# Mutations in a minibinder against a 4a-hydroxytetrahydrobiopterin dehydratase

The target was a 4a-hydroxytetrahydrobiopterin dehydratase from Chlorarachniophyceae, possibly a single domain of the protein. Its site consisted mainly of a helical stretch, the loop after it and the adjoining β-strand. All structures and outcomes here were computed, and none was measured in an assay.

Target sequence: MDSLKEKKCAACEGLVDALPMEEIQKFVPRVPEWELYEEEKVPKIRRRYRVKNFVEGVKFFNDICEIAESENHHPDLHLEGYQHVTVCIYTHSVRGLTENDFILAAKIDGLQPKLSKYHKSKQAQQTTK

Starting binder, 63 residues: QAYRKGNYVFVPYEAAVPFTDENGKPRERVYFIFLVYRLEDPNDPSSLRIEGQIRTRVYDRDQ

The predicted pose of the binder on its target:
Amino acid sequence: MDSLKEKKCAACEGLVDALPMEEIQKFVPRVPEWELYEEEKVPKIRRRYRVKNFVEGVKFFNDICEIAESENHHPDLHLEGYQHVTVCIYTHSVRGLTENDFILAAKIDGLQPKLSKYHKSKQAQQTTK
Amino acid sequence: QAYRKGNYVFVPYEAAVPFTDENGKPRERVYFIFLVYRLEDPNDPSSLRIEGQIRTRVYDRDQ
């Protein structure tokens, strides 16, 4: 498949089923900054950020809002402890993941929020091995 | 290639993401990750649940 971020989210109502696990496994490598997890037996994806400060977190949420409204597909947004952002995505109507969730994740990856210099990317784990 | 040990299933993947380093040089960040699943019932494949991830290696290379 070509770039996920260039795709448009499809209308989900009655037209899309939750992806089976073998299909989820094909999408996860295409958004490697996102963590696959399960909550109350619902598969979901999330990405964590340590933004520069609270203002930059709110600005980041406004940028995400524009994408989510354009795609008619919305994440859960968490800003805690002043600068700790978590973005969580799944498709509620199917209690699981659809291609739309990965499309939204890829579009959010195109944003560049201002990060704390203490932000620990997956790169930081590499330097401790 | 997926690998099972007891009630756990490990699915490896590799992905590379381009970025520009602090000197303006194009690079790639390469991820090696196992998705980890657990069978709640070892005799029922539909009982497979997402357990987590193991990041075994992340490194940068020239693009």

The starting binder met the site with its second, third and fourth strands. Every mutation was in the binder, and each trial was made from and compared with the parent, the best design up to that point.

## 1. A15S/E51V/Q53N

A15S/E51V/Q53N was predicted to strengthen binding and became the parent. In strand 2, binder A15 had rested against target P29 and P32; serine kept the P29 contact and added a hydrogen bond to its backbone. In strand 4, binder Q53 had touched target E35 and hydrogen-bonded to the L36 backbone. The shorter asparagine lay against target V28 and bonded to the backbones of both W34 and L36. Binder E51 had no steady contact, and valine only grazed target L36 and Y37.

The pose shifted, bringing binder I33 and L35 against target P29, among other changes. The new hydrogen bonds plausibly helped, but this trial could not apportion the credit.

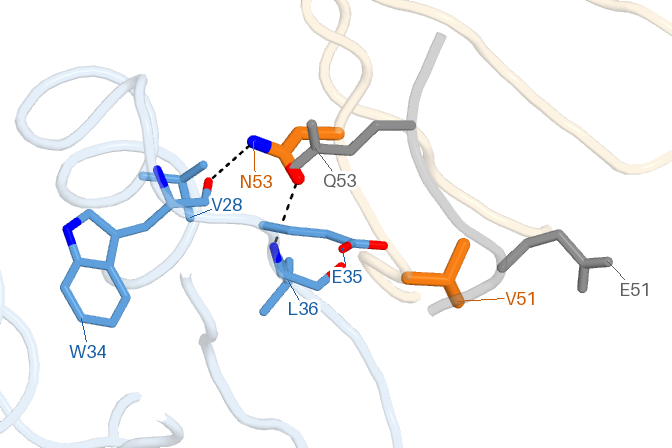
Q53N and E51V with target V28, W34, E35 and L36, showing old side chains in gray, new ones in orange and target residues in blue. Only one of the repeated predictions is pictured each time, with dashes for its possible hydrogen bonds; the text follows the consensus of the predictions, so the two can differ.

## 2. R29I/I33L

Predicted affinity decreased with R29I/I33L, and the parent was kept. Binder position 29, in strand 3, had no steady target contact as either residue. Leucine at binder position 33 retained isoleucine's contact with target P29 and also reached P32, so the contacts did not explain the loss.

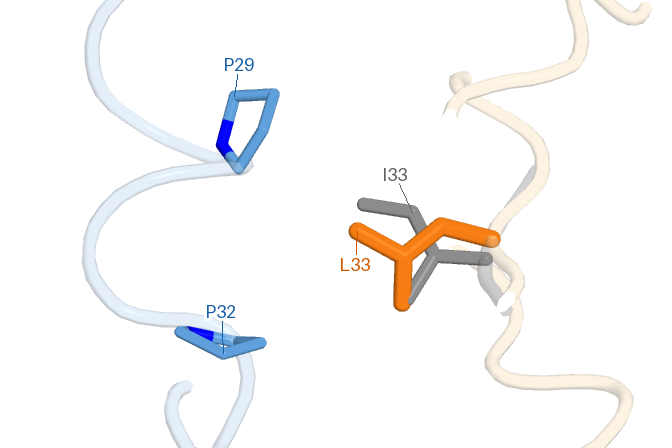
I33L with target P29 and P32.

## 3. I54K

I54K outperformed the parent in silico and was carried forward. Neither side chain at this strand 4 position steadily touched the target. Lysine may have suited an exposed position or complemented the site's glutamates from a distance, but no contact accounted for the gain.

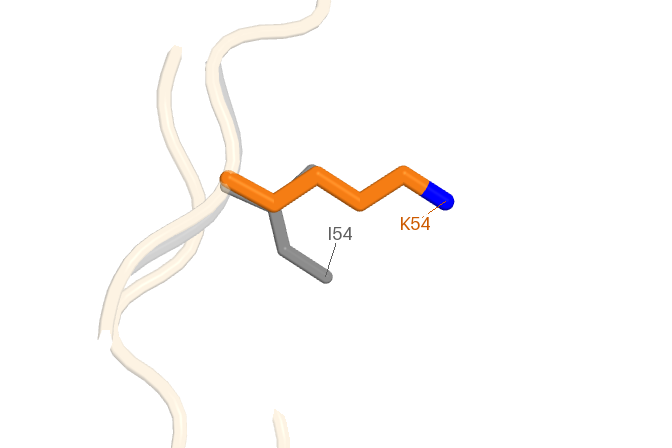
I54K, with no target residue close enough to be drawn.

## 4. S15D/Y31F

S15D/Y31F produced a large predicted loss and was discarded. Binder S15 had hydrogen-bonded to the backbone of target P29, while binder Y31, in strand 3, had lain against target P32 and E33 and hydrogen-bonded to E33. The variant could not be placed reliably. Both hydroxyl groups were gone, and aspartate, normally unable to donate a hydrogen bond, may also have been repelled by the acidic loop.

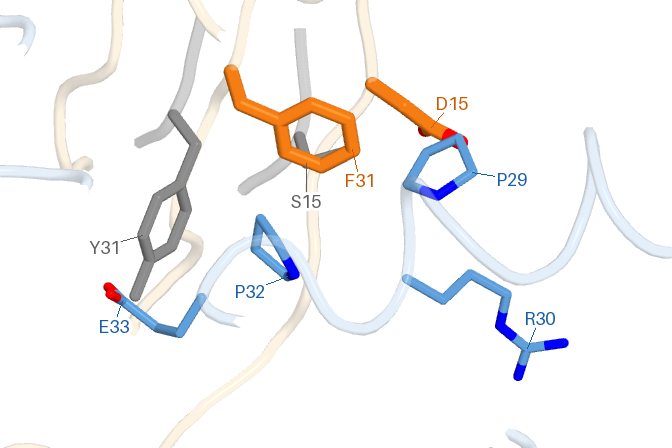
Y31F and S15D with target P29, R30, P32 and E33.

## 5. G52Y

G52Y was expected to be a much weaker binder and was not retained. Binder G52, in strand 4, had lightly touched target L36, whereas the tyrosine variant had no dependable binding mode. A bulky ring probably could not fit where glycine had let the two chains approach.

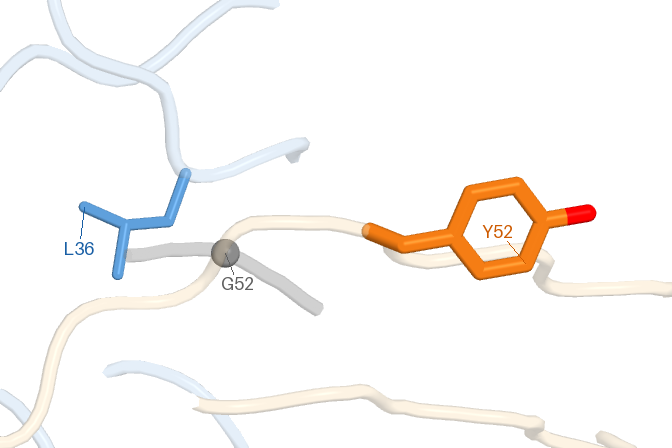
G52Y laid onto the parent's pose, with target L36.

## 6. F32D

F32D left predicted affinity essentially unchanged, and the parent stayed. This strand 3 position made no steady target contact before or after. Neighboring side chains in a strand point in opposite directions, so it probably faced away from the surface that binder Y31 and I33 presented to the target.

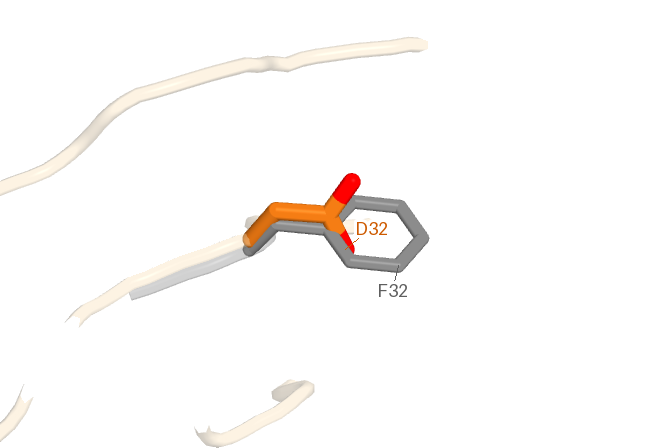
F32D, with no target residue close enough to be drawn.

## 7. Y13F/I33G/L35V

Y13F/I33G/L35V underperformed in silico and was dropped. Phenylalanine preserved the contact of binder Y13, in strand 2, with target P29. In strand 3, glycine lost the contact of binder I33 with that proline, and shortening binder L35 to valine kept target V28 but lost Q25. The pose shifted and gained contacts elsewhere, including binder L48 with target M21. Thinner nonpolar coverage of the helix was a likely cause of the loss, although no mutation was isolated.

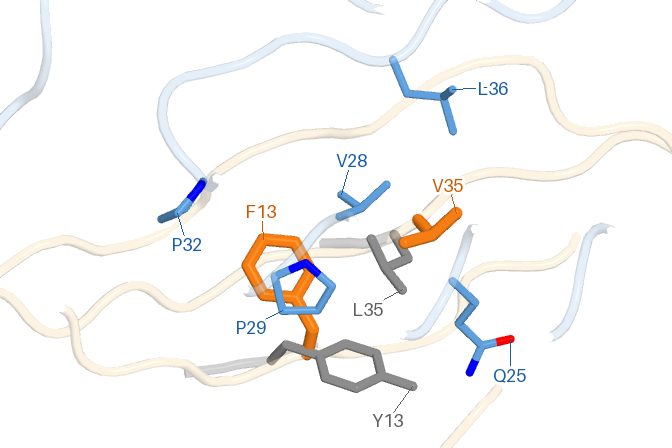
L35V and Y13F with target Q25, V28, P29, P32 and L36.

## 8. R29W/Y31W/I33E

R29W/Y31W/I33E was predicted to weaken binding severely, leaving the parent in place. Binder R29 had only brushed target E33, binder Y31 had engaged target P32 and E33, and binder I33 had covered target P29. No convincing complex emerged for the variant. Tryptophan may have crowded the loop, or glutamate may have been a poor partner for the nonpolar proline ring.

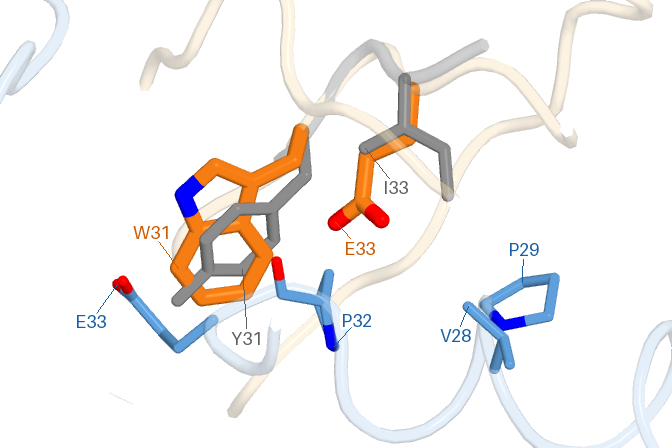
Y31W and I33E laid onto the parent's pose, with target V28, P29, P32 and E33.

## 9. Y31W/I50H/N53V

Predicted affinity fell sharply with Y31W/I50H/N53V, which was set aside. Its placement on the target was uncertain. Besides again enlarging binder Y31, it altered two strand 4 residues: I50, which had nestled among target M21, I24, Q25 and L36, and N53, which had bonded to the target's W34 and L36 backbones. Histidine is more polar than that largely hydrophobic patch would be expected to favor, and a valine side chain cannot form hydrogen bonds. Any of the three mutations could have contributed.

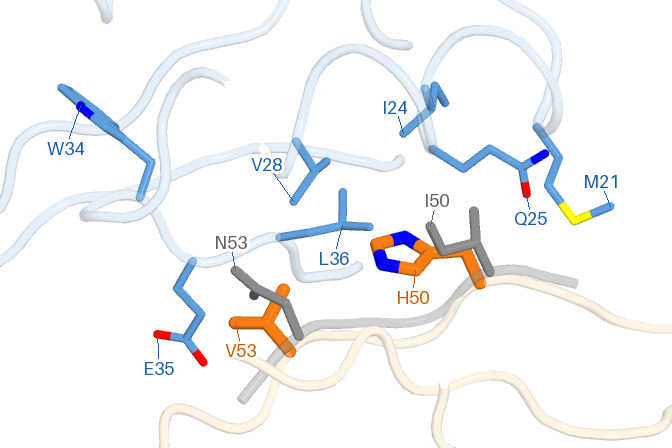
N53V and I50H laid onto the parent's pose, with target M21, I24, Q25, V28, W34, E35 and L36.

## 10. Y8L

Y8L performed about as well as the parent in silico and was not adopted. Neither residue at this strand 2 position steadily contacted the target, consistent with a position outside the interface.

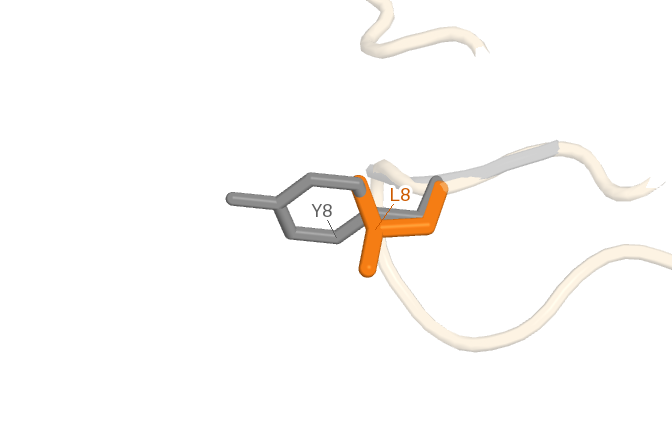
Y8L, with no target residue close enough to be drawn.

## 11. R49L/R55E/R61V

A large predicted loss followed R49L/R55E/R61V, and the parent was retained. All three mutations lay in strand 4. Binder R55 had formed a salt bridge with target E33, whereas glutamate merely grazed target K122. Binder position 49 touched target M21 lightly as either residue, and position 61 went from no steady contact to brushing target T128. The broken salt bridge was the clearest change, but removing three positive charges and adding a negative one may also have disfavored this acidic site more generally.

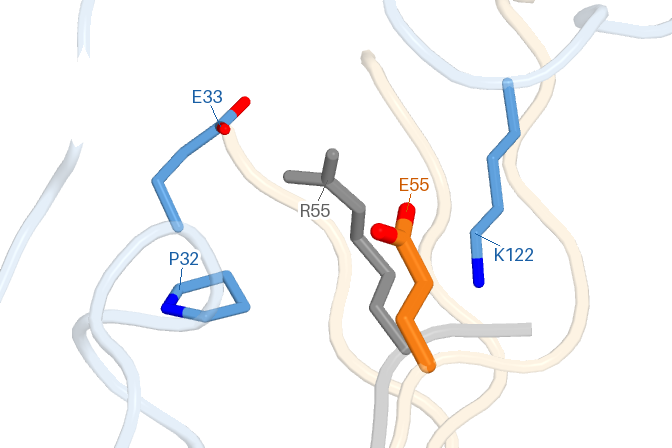
R55E with target P32, E33 and K122.

## 12. R55Q

R55Q was predicted to weaken binding and was not carried forward. The salt bridge to target E33 disappeared, and glutamine instead lay against target K122 and hydrogen-bonded to its backbone. Elsewhere, binder R49 gained a salt bridge with target E38, binder V58 reached target Q123, and binder I33 moved from target P29 to P32. These contacts apparently did not compensate. Together with the previous trial, this suggested a preference for positive charge at binder position 55.

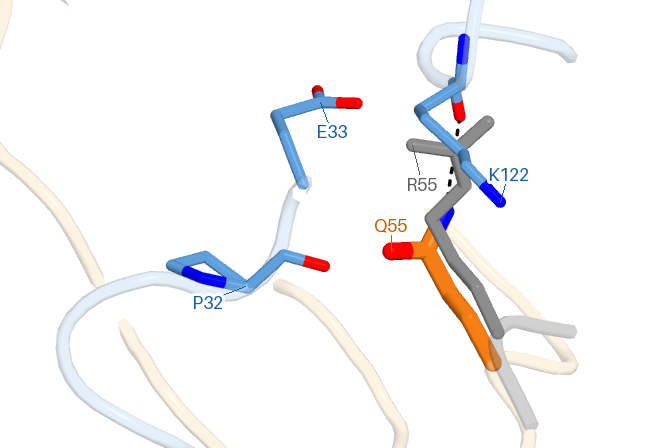
R55Q with target P32, E33 and K122.

## 13. Y13R/P18V

Y13R/P18V gave a predicted gain and became the parent. Arginine, whose side chain has a nonpolar stem, lay against target P29 as tyrosine had. Binder position 18, also in strand 2, had no steady target contact as either residue. The contacts left the gain unexplained; the added positive charge or valine's greater suitability for a strand might have helped.

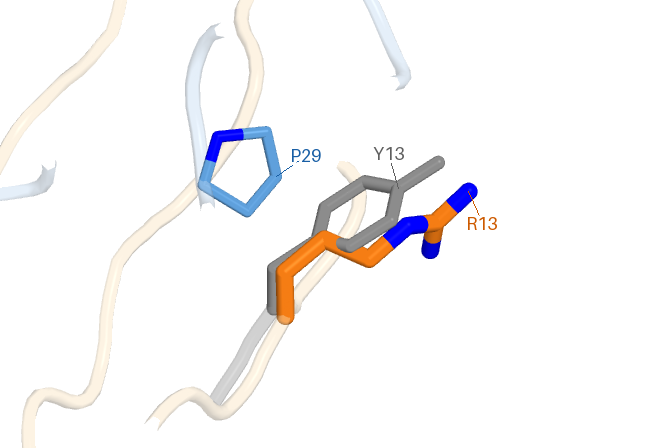
Y13R with target P29.

## 14. N53Y

N53Y greatly underperformed in silico and was discarded. Binder N53 had touched target V28 and hydrogen-bonded to the W34 and L36 backbones, and with tyrosine no credible pose was found. Considered alongside the glutamine and valine designs, this suggested a confined position best served by a short amide.

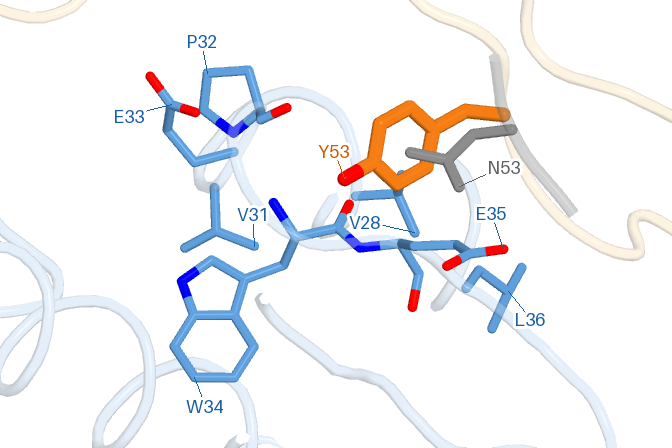
N53Y laid onto the parent's pose, with target V28, V31, P32, E33, W34, E35 and L36.

## 15. S15A

The reversion S15A decreased predicted affinity, so serine was kept. Alanine still touched target P29 but lost the hydrogen bond to its backbone. Because the two residues differ only by a hydroxyl, the result supported a role for that bond, and for A15S in the predicted gain of trial 1.

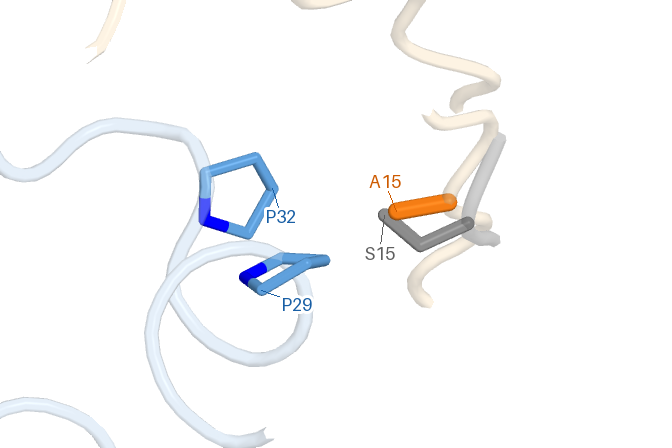
S15A with target P29 and P32.

## 16. I50A/K54L

I50A/K54L was expected to be a far weaker binder and was dropped. It yielded no trustworthy arrangement on the target. Alanine was probably too small to fill the space binder I50 had occupied among target M21, I24, Q25 and L36. However, binder K54, though it lacked steady contacts, had been favored over isoleucine in trial 3, so its replacement by leucine may have shared responsibility.

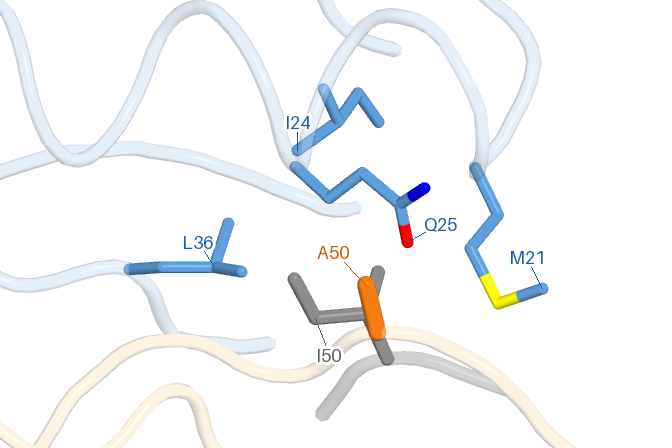
I50A laid onto the parent's pose, with target M21, I24, Q25 and L36.

## 17. Y31F

Y31F made no appreciable difference to predicted binding, and the parent stood. Phenylalanine remained against target P32 and E33 without tyrosine's hydrogen bond to E33. The pose shifted, and binder V58 gained a contact with target A124. The hydroxyl therefore seemed dispensable, which pointed to S15D as the likelier cause of the loss in trial 4, although that trial had a different parent.

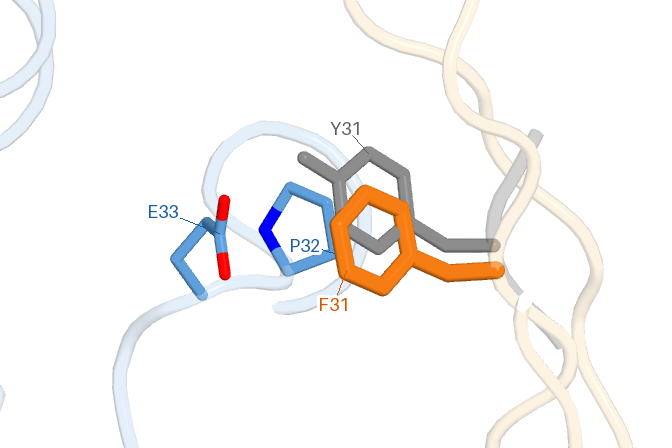
Y31F with target P32 and E33.

## The best design and what the predictions favored

The best design came from trial 13 and carried Y13R/A15S/P18V/E51V/Q53N/I54K. It was predicted to bind far more strongly than the starting binder, with a confidently modelled interface.

Final sequence: QAYRKGNYVFVPRESAVVFTDENGKPRERVYFIFLVYRLEDPNDPSSLRIVGNKRTRVYDRDQ

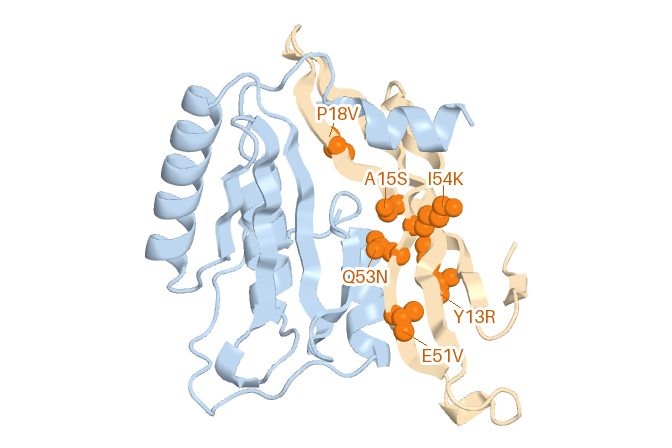
The whole final complex, with the target in pale blue, the binder in pale orange and side chains that differ from the start as orange spheres.

The predictions favored small polar side chains that could reach the target's backbone: serine at binder position 15 for target P29, and asparagine at position 53 for target W34 and L36. They also favored arginine at binder position 55, opposite target E33. Binder R49 paired with target E38 in the final model, though it was never tested alone. Lysine was preferred to isoleucine at binder position 54 without any steady contact.

Nonpolar contacts carried much of the remaining interface, with the evidence coming mostly from combined mutations. The favored arrangement had binder I50 in the patch around target M21, I24 and L36, and binder I33 and L35 over the helix at target V28 and P29. Either tyrosine or phenylalanine served at binder position 31, against target P32 and E33. Binder V17 on target P32 and binder Y37 on target M21 and Q25 were never varied.

The predictions argued against bulky rings at binder positions 52 and 53 and against removing the serine hydroxyl at 15 or the positive charge at 55. Less directly, they disfavored acidic residues at binder positions 15, 33 and 55, tryptophan at 31, smaller side chains at 33, 35 and 50, and histidine at 50.